# Reading an antibody interface on MutT4

This site on the putative mutator protein MutT4 poses a mixed chemical problem. A helix presents hydrophobic side chains among glutamates and arginines, while the strand beside it exposes backbone groups. An antibody has to cover the greasy patches without leaving polar groups buried and unpaired.

Target sequence: MSPKERAVCVCFDGAHVLLMRRLKGGRRYAVLPGGGIEPGETLDQAAVRELAEETGLVATMTGHLATVDHDDRRAHYLLMAASPGEPTLGGPEALAESEDNRYLPGWVPVAELADEPLVPEEAREIVLRAFAESLERMRPA

Starting antibody Fv: VH: QVQLVQSGAEVKKPGASVKVSCKAFGYIFYRGMLHWVRQAPGQGLEWVGWIIIQLGIARYAQKFQGRVTMTRDTSISTAYMELSRLRSDDTAVYYCARLPGLLHESDDSWGQGTMVTVSS VL: DIQMTQSPSSVSASVGDRVTIACQASQYIYDYLNWYQQRPGKAPQLLIYAASNLESGVPSRFSGSGSGTDFTLTINSLQPEDFATYYCQQNYGTPYTFGGGTKLEIK

The two are predicted to dock like this:
């Protein structure tokens, strides 16, 4: 039975946010990294595991941004602090890749987020709000 | 600790525009969001929109879309709200404010308010 | 938009009383609910954030409770300076929305 709850990772590197760009069945769209919460996992454990599996990035959860109910799913958006680096596709997503099912993790400028076909649409405003709040938490140089 | 100081009261005729300023002290202005909230005489509080200071990106409540513009000048730590095609029902006190966000951190600074009166 | 229904619209109470103000959201908003106090002629001031967290400098006689759709502000041992209007406000979704307010009058 598929889990109803999901951990969704919001990761910033400077003014860039980490997205998974998708090509599936000829359709192009983008999502934040994430996946289902496994039995016995906390939100932060699921987020850390999913981010590492999908992108190879090591991170810690630094905040809970939002919880959004959509149909029979509950998505928890979590702020993640990761060391900057090139994401590398891995895990079940890498094994499932084909010419008609592609996953491309990458850093996308937040200023250009309006041009991304981000799914679900609610994620766009969550990322923008999180970006602004993340900057407020950084100490001045 | 952020301190927000707004421009003075305005009296306008229907169809005119108004631009309210909000100057920030004691904070790195270009970080974070600034909200605008209004309150008509004897009425409740109404959110107008926000601006993400670093990016200059603004979002507005649907009822103000097309009539409001929010901007900032980071060199003087000042944000602006401009409301055009004023109507008598735009008469209100307009506040700039920092409000609690998604991270459940307290953030509460309000300007003193700017009374905008629209009358013929 | 998320509608916030606040009750009662006014309440009259004596110093030392316990006062309870209710706020109901038109949809589930988890704990993204804040309470403000507004004194006549002044800007609002935050009392409670995230449904139950007391803002720094706010007296401990104020408390908030609830989650989901139903929220409560409680003032224990009412003081003369508590004469004001109180608003709930959700920050779960945009536009941010406020309750209609509760005017607290001291007998």
């Amino acid at each position: 039975m598929s889990p109803k709850e999901r951990a969704v990772c919001v990761c910033f590197d400077g003014a860039h946010v980490l997205l998974m760009r998708r090509l599936k069945g000829g359709r192009r769209y983008a999502v934040l990294p994430g996946g289902g919460i496994e039995p016995g996992e906390t939100l932060d454990q699921a987020a850390v595991r999913e981010l590492a599996e999908e992108t190879g990035l090591v991170a810690t959860m630094t905040g809970h941004l939002a919880t959004v109910d959509h149909d029979d799913r509950r998505a928890h958006y979590l702020l993640m602090a990761a060391s900057p680096g090139e994401p590398t596709l891995g895990g079940p997503e890498a094994l499932a890749e084909s010419e008609d099912n592609r996953y491309l993790p990458g850093w996308v400028p937040v200023a250009e987020l309006a041009d991304e076909p981000l799914v679900p649409e609610e994620a766009r405003e969550i990322v923008l709000r999180a970006f602004a709040e993340s900057l407020e938490r950084m100490r001045p140089a | 600790q952020v301190q927000l100081v707004q421009s003075g009261a305005e009296v306008k005729k229907p169809g005119a525009s108004v631009k309210v300023s909000c100057k920030a002290f004691g904070y790195i202005f270009y970080r974070g969001m600034l909200h605008w909230v209004r309150q008509a005489p004897g009425q409740g509080l109404e959110w107008v929109g926000w601006i993400i200071i670093q990016l200059g990106i603004a979002r507005y409540a649907q009822k103000f879309q097309g009539r409001v513009t929010m901007t900032r000048d980071t060199s003087i730590s000042t944000a602006y709200m401009e409301l055009s095609r004023l109507r008598s029902d735009d008469t209100a006190v307009y506040y700039c404010a920092r409000l609690p966000g998604l991270l459940h951190e307290s953030d509460d600074s309000w300007g003193q308010g700017t009374m905008v009166t629209v009358s013929s | 938009d998320i509608q916030m229904t606040q009750s009662p619209s006014s309440v009259s109470a004596s110093v030392g009383d316990r006062v309870t103000i209710a706020c109901q959201a038109s949809q589930y908003i988890y704990d993204y609910l804040n309470w403000y106090q507004q004194r006549p002629g002044k800007a609002p001031q935050l009392l409670i954030y995230a449904a139950s967290n007391l803002e720094s400098g706010v007296p401990s006689r104020f408390s908030g409770s609830g989650s989901g759709t139903d929220f409560t502000l409680t003032i224990n041992s009412l003081q003369p300076e508590d004469f004001a209007t109180y608003y709930c406000q959700q920050n779960y979704g945009t536009p941010y929305t406020f309750g209609g307010g509760t005017k607290l009058e001291i007998k």

All structures and shifts in binding described here come from computation, and none has been measured. Antibody residues are marked VH or VL, and unmarked residues belong to the target. Numbering is sequential along each chain and follows no antibody scheme. Each variant is compared with the reference, the best design up to that point.

## The VH loops along the helix

What happens when VH Gln54, in CDR-H2, changes to Leu? The variant is predicted to bind far more tightly and becomes the reference. The starting design cannot be placed reliably on the target, whereas this one settles with VH Leu54 against Phe131 and Leu135. In this background, trading a polar amide for a hydrocarbon plausibly helps seat the loop on a hydrophobic patch.

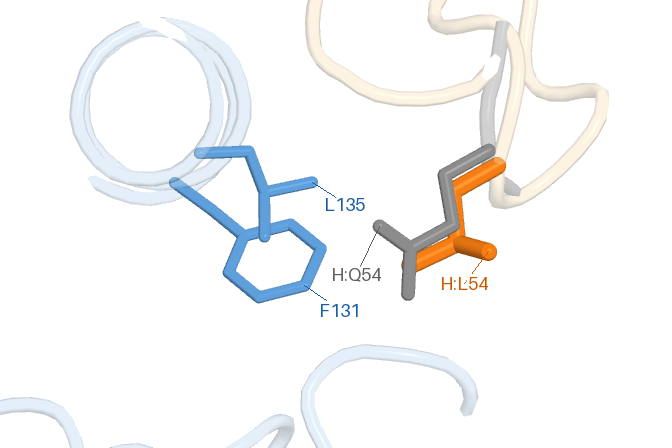
VH Gln54 to Leu, with the old side chain in gray, the new one in orange, and target Phe131 and Leu135 in blue. Dashes in these pictures mark polar contacts in a single prediction; only those that persist from model to model count as bonds in the text.

How does VH Gly101 to His, in CDR-H3, compare? It ranks worse and is set aside. The glycine only grazes Glu133, while histidine lies against Glu133 and Glu136 and hydrogen-bonds to the latter. Other gains include a salt bridge from VH Arg98 to Glu136, but VH Leu103 loses its packing and backbone hydrogen bond with Glu133. Making room for a side chain may disturb the loop more than the new contacts repay.

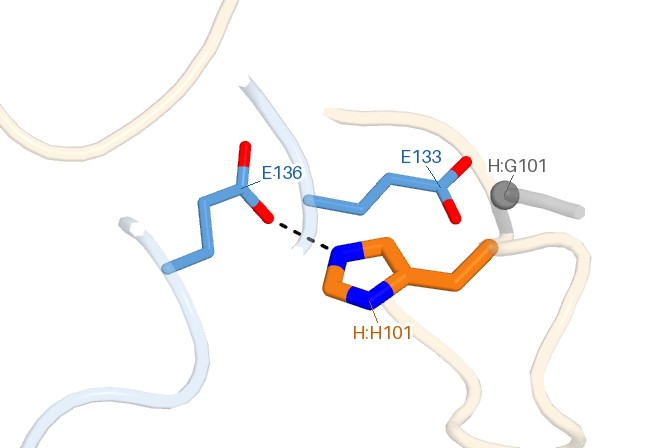
VH Gly101 to His, beside target Glu133 and Glu136.

## The strand edge and the far end of the helix

What follows from changing VL Tyr92 to His in CDR-L3? Predicted binding is about the same, so the reference stands. Either residue hydrogen-bonds to the backbone of Thr67 and uses its own backbone to bond with Arg129. A salt bridge from VH Arg98 to Glu136 appears without evident benefit.

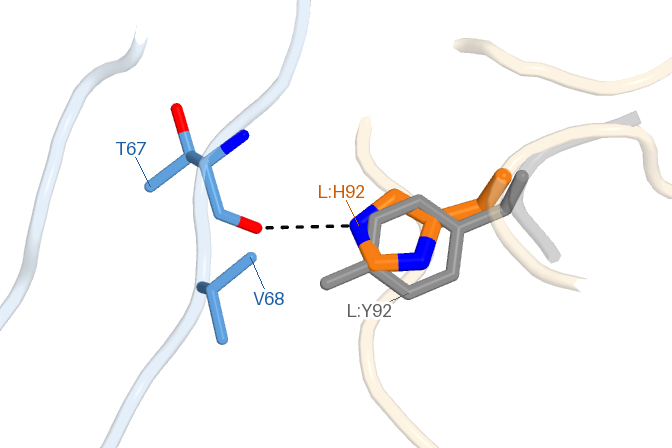
VL Tyr92 to His, near target Thr67 and Val68.

What if VH Arg31 to Leu, in CDR-H1, is combined with VH Gly101 to Val? The pair ranks far worse and is dropped. In the reference, VH Arg31 rests on Leu135 and Met138 and hydrogen-bonds to the Met138 backbone, while VH Gly101 brushes Glu133. Leucine cannot make that bond, and valine may crowd CDR-H3. The variant has no dependable binding geometry, however, and the two effects cannot be separated.

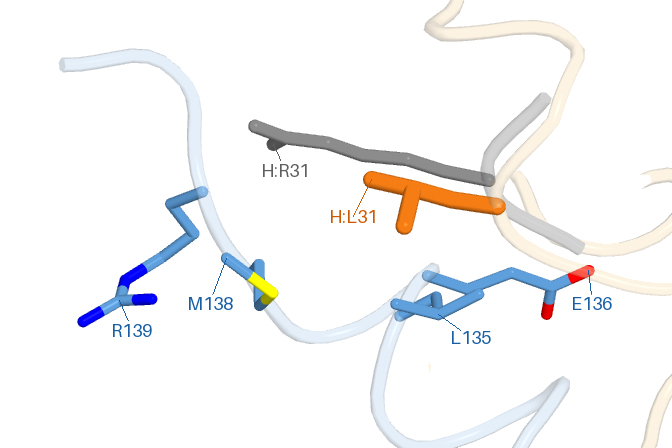
VH Arg31 to Leu, laid onto the reference pose, with target Leu135, Glu136, Met138 and Arg139.

How do VH Leu103 to Tyr and VL Tyr32 to Leu fare together? They are expected to reduce affinity greatly, and neither is kept. VH Leu103 of CDR-H3 normally fits between strand and helix, touching Gly63, Leu65, Leu79, Glu133 and Arg137, and VL Tyr32 of CDR-L1 hydrogen-bonds to the Leu65 backbone. No reliable pose emerges for the variant. Excess bulk at the first position, a missing hydroxyl at the second, or both could be responsible.

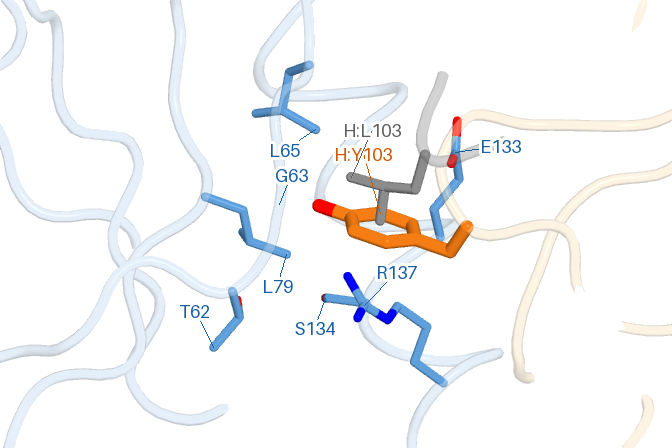
VH Leu103 to Tyr, laid onto the reference pose, among target Gly63, Leu65, Leu79, Glu133 and Arg137.

And VH Leu103 to Asn on its own? The modelled interaction gets far weaker, so leucine stays. Asparagine is close to leucine in size, yet the antibody can no longer be positioned with confidence. A polar amide probably makes a poor partner for the hydrophobic surface of Leu65 and Leu79.

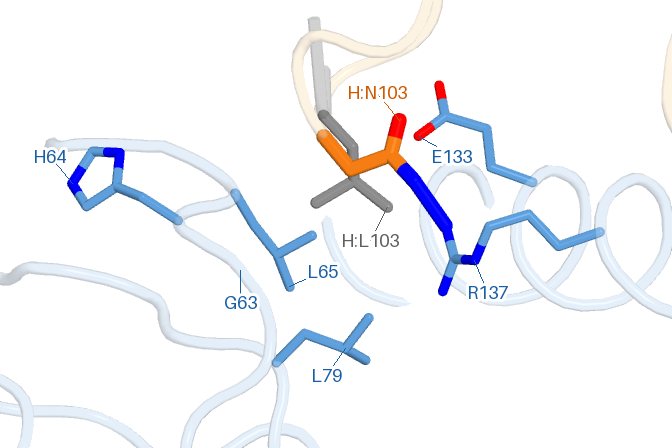
VH Leu103 to Asn, among target Gly63, Leu65, Leu79, Glu133 and Arg137.

## CDR-H1 and the end of the helix

What does VH Gly32 to Leu do? This change is predicted to strengthen binding and is carried into the new reference. Glycine lightly touches Ala132, Leu135 and Glu136, and leucine only skims Glu136, so direct contact explains little. Elsewhere, VH Tyr27 now lies against Glu136 and hydrogen-bonds to its backbone, and VH Trp50 meets Leu128. The leucine may act indirectly by adjusting how the surrounding loops sit.

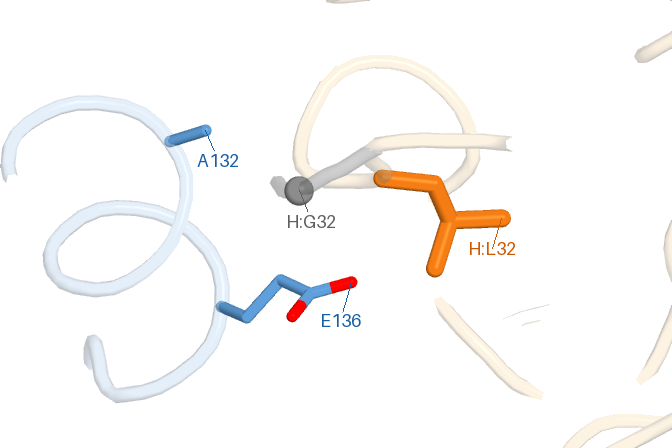
VH Gly32 to Leu, near target Ala132 and Glu136.

What is the effect of reversing a charge, with VH Arg31 to Asp? The variant is predicted to bind more weakly and is not retained. Aspartate still touches Leu135 but loses the packing and hydrogen bond at Met138, and VH Tyr27 lets go of Glu136. The short carboxylate appears to lack both the reach and the hydrogen-bond donors that arginine uses here.

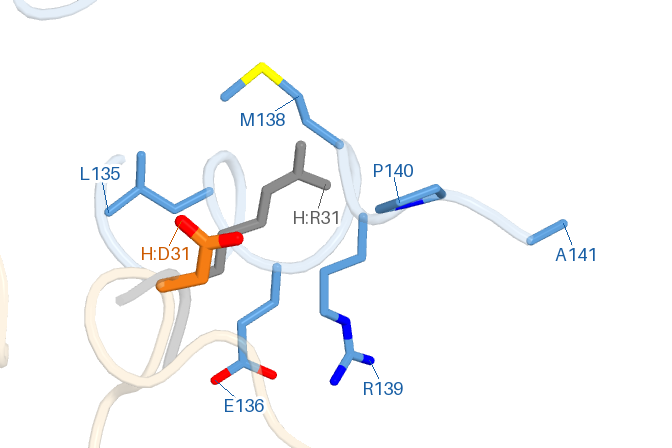
VH Arg31 to Asp, with target Leu135, Glu136, Met138 and Arg139.

## CDR-H2 and the hydrophobic face of the helix

How does a different aromatic ring perform, with VH Trp50 to Tyr? Expected affinity falls, and tryptophan remains. Tyrosine contacts Glu125 and hydrogen-bonds to it, but gives up the packing that tryptophan makes on Leu128. A hydrogen bond that competes with water is probably worth less than covering that leucine.

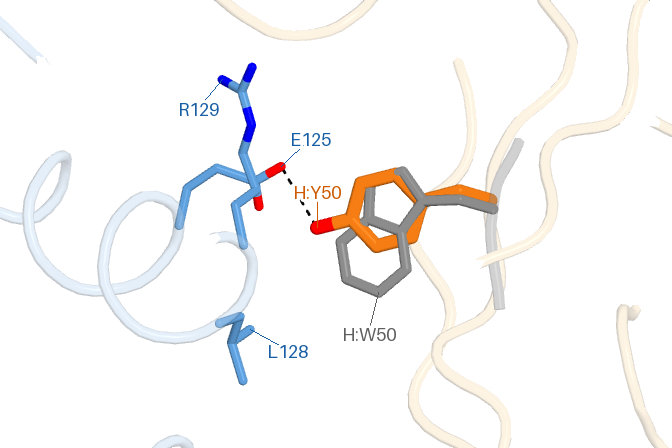
VH Trp50 to Tyr, beside target Glu125, Leu128 and Arg129.

What comes of shortening VH Ile53 to Val? The modelled interaction is essentially unchanged, as is the choice of reference. Neither residue keeps up a contact with the target, which is consistent with a small trim going unnoticed.

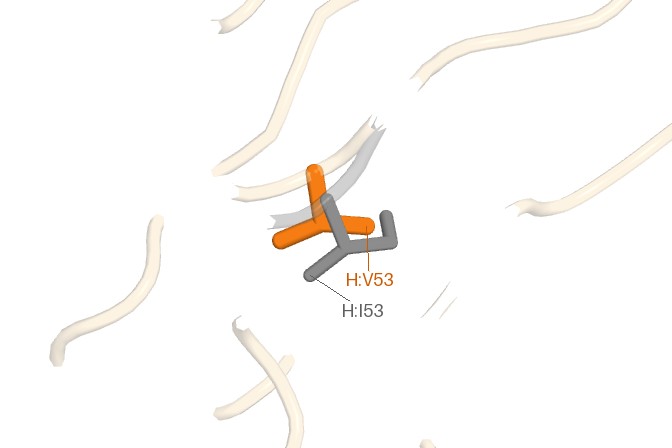
VH Ile53 to Val, with no target residue near enough to be drawn.

What about its neighbour, VH Ile52 to Leu? This swap is predicted to weaken binding and is left behind. Isoleucine rests on Leu128 and Ala132, whereas leucine touches Phe131 and Ala132. The two are isomers, so shape is the likely cause. As at VH position 50, the poorer result accompanies a lost contact with Leu128.

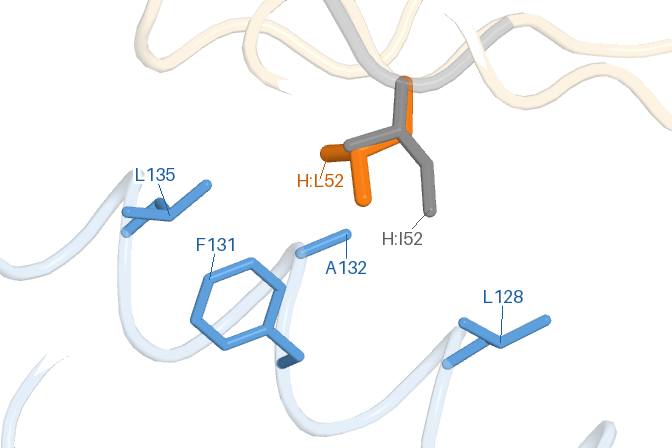
VH Ile52 to Leu, with target Leu128, Phe131, Ala132 and Leu135.

## Across the strand and the helix

What happens with VL Tyr92 to Ile? It ranks about level with the reference, which stays in place. The hydrogen bond to the Thr67 backbone disappears, the bond from the residue's own backbone to Arg129 survives, and VH Leu103 picks up contact with Leu79. The side-chain bond to Thr67 therefore seems dispensable.

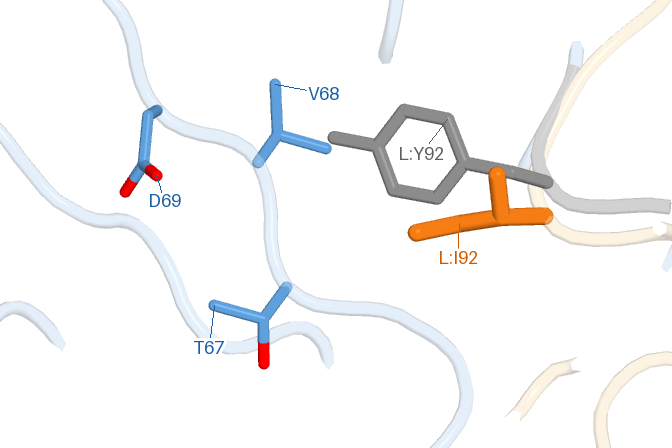
VL Tyr92 to Ile, along target Thr67, Val68 and Asp69.

How does VH Leu54 to Gln fare alongside VH Leu103 to Phe? Predicted binding is far weaker, and the pair is discarded. In the reference, VH Leu54 covers Phe131 and Leu135, while VH Leu103 nestles among Gly63, Leu65, Glu133 and Arg137. The variant yields no trustworthy pose to compare. A rigid ring may fit poorly between strand and helix, although this pair does not isolate either change.

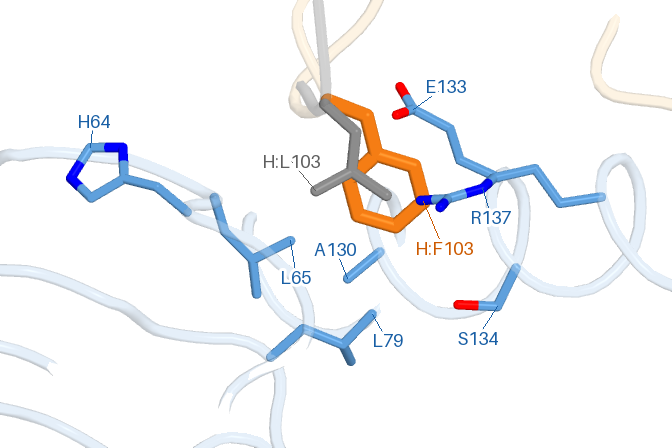
VH Leu103 to Phe, among target Leu65, Leu79, Glu133 and Arg137.

And VH Leu54 to Gln alongside VH Tyr30 to Thr, in CDR-H1? This combination is expected to enhance affinity, and both changes enter the reference. VH Thr30, like the tyrosine, only just reaches Leu135. VH Gln54 keeps contact with Leu135 but loses Phe131, and on the other chain VL Tyr30 loses a hydrogen bond to Arg74. These contacts do not explain the gain, and neither change can take sole credit. Leucine at VH position 54 is evidently not required in this background.

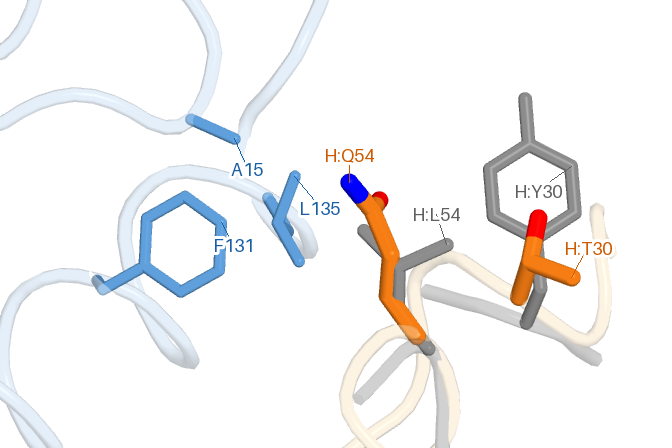
VH Leu54 to Gln and VH Tyr30 to Thr, with target Ala15, Phe131 and Leu135.

## Around target Arg129 and Met138

What results from VH Arg31 to Tyr together with VL Tyr92 to Asn? The variant ranks far worse and goes no further. VH Tyr31 still meets Leu135, but the contacts with Met138 and a backbone-to-backbone hydrogen bond with Glu136 are gone. VL Asn92 merely grazes Arg129 and no longer bonds to it or to Thr67. Both ends of the interface lose polar contacts, so either change could contribute.

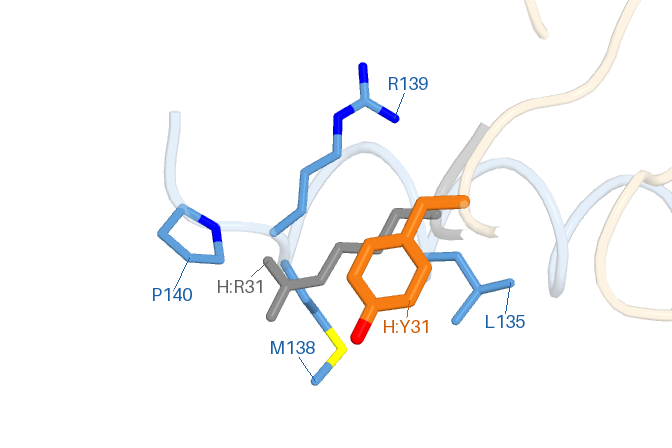
VH Arg31 to Tyr, near target Leu135, Met138, Arg139 and Pro140.

What does adding a charge to CDR-L3 do, with VL Asn91 to Glu? The modelled interaction gets weaker, so asparagine is retained. Glutamate forms a salt bridge with Arg129, VH Met33 gains contact with that arginine, and VL Tyr30 regains its bond to Arg74. However, the backbones of VL positions 91 and 92 stop hydrogen-bonding to Arg129. That backbone arrangement may hold the arginine better than a charge pair that is costly to strip of water.

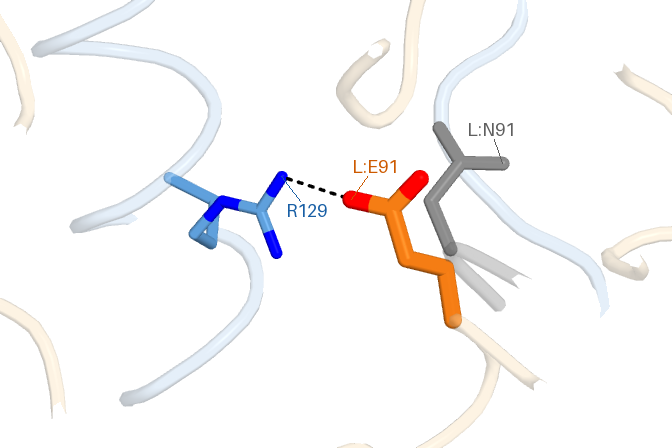
VL Asn91 to Glu, beside target Arg129.

How does VH Arg31 to Met compare? It is predicted to bind more weakly, leaving the reference as it is. Methionine preserves the packing on Leu135 and Met138 and the backbone bond with Glu136, but lacks the side-chain hydrogen bond to the Met138 backbone. This suggests that arginine contributes through its polar tip as well as its long hydrocarbon stem.

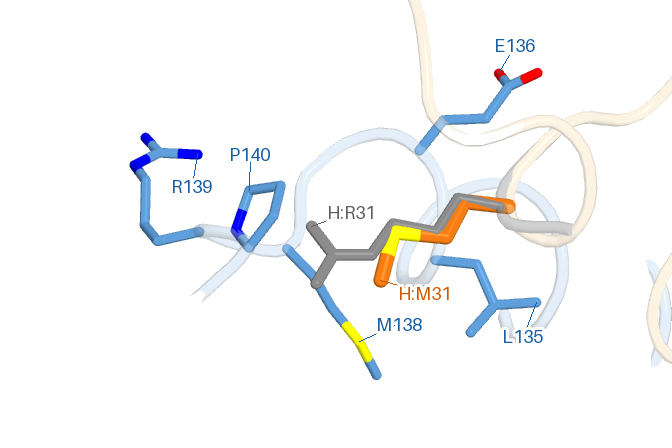
VH Arg31 to Met, with target Leu135, Glu136, Met138 and Arg139.

## The whole interface

The best design of the series: VH: QVQLVQSGAEVKKPGASVKVSCKAFGYIFTRLMLHWVRQAPGQGLEWVGWIIIQLGIARYAQKFQGRVTMTRDTSISTAYMELSRLRSDDTAVYYCARLPGLLHESDDSWGQGTMVTVSS VL: DIQMTQSPSSVSASVGDRVTIACQASQYIYDYLNWYQQRPGKAPQLLIYAASNLESGVPSRFSGSGSGTDFTLTINSLQPEDFATYYCQQNYGTPYTFGGGTKLEIK

It differs from the start by VH Tyr30 to Thr and VH Gly32 to Leu, since VH position 54 has returned to glutamine. It is predicted to bind far more tightly than the start, although confidence in its modelled interface is only moderate.

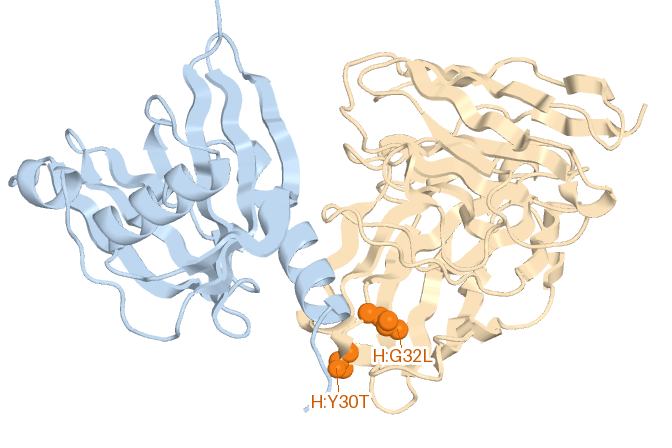
The final complex, with the target in pale blue, the antibody in pale orange, and side chains that differ from the start as orange spheres.

The predictions favor hydrophobic side chains of specific shape: leucine at VH 103 between strand and helix, and tryptophan at VH 50 with isoleucine at VH 52 over Leu128. They also favor arginine at VH 31, reaching the Met138 backbone, and a CDR-L3 whose backbone at VL 91 and 92 bonds to Arg129. Leucine at VH 32 seems to help indirectly, and glycine remains the preferred choice at VH 101. Salt bridges from VH Arg98 to Glu136 and from VH Glu105 to Arg137 also appear in the final model, though no variant changes those residues.

There is latitude for valine at VH 53 and for histidine or isoleucine at VL 92, while the value of leucine at VH 54 appears to depend on the rest of the design. The predictions argue against a polar residue at VH 103 and, less certainly, an aromatic one. They also argue against uncovering Leu128, removing the arginine at VH 31, or adding a hydrogen bond or salt bridge at the expense of existing backbone bonds.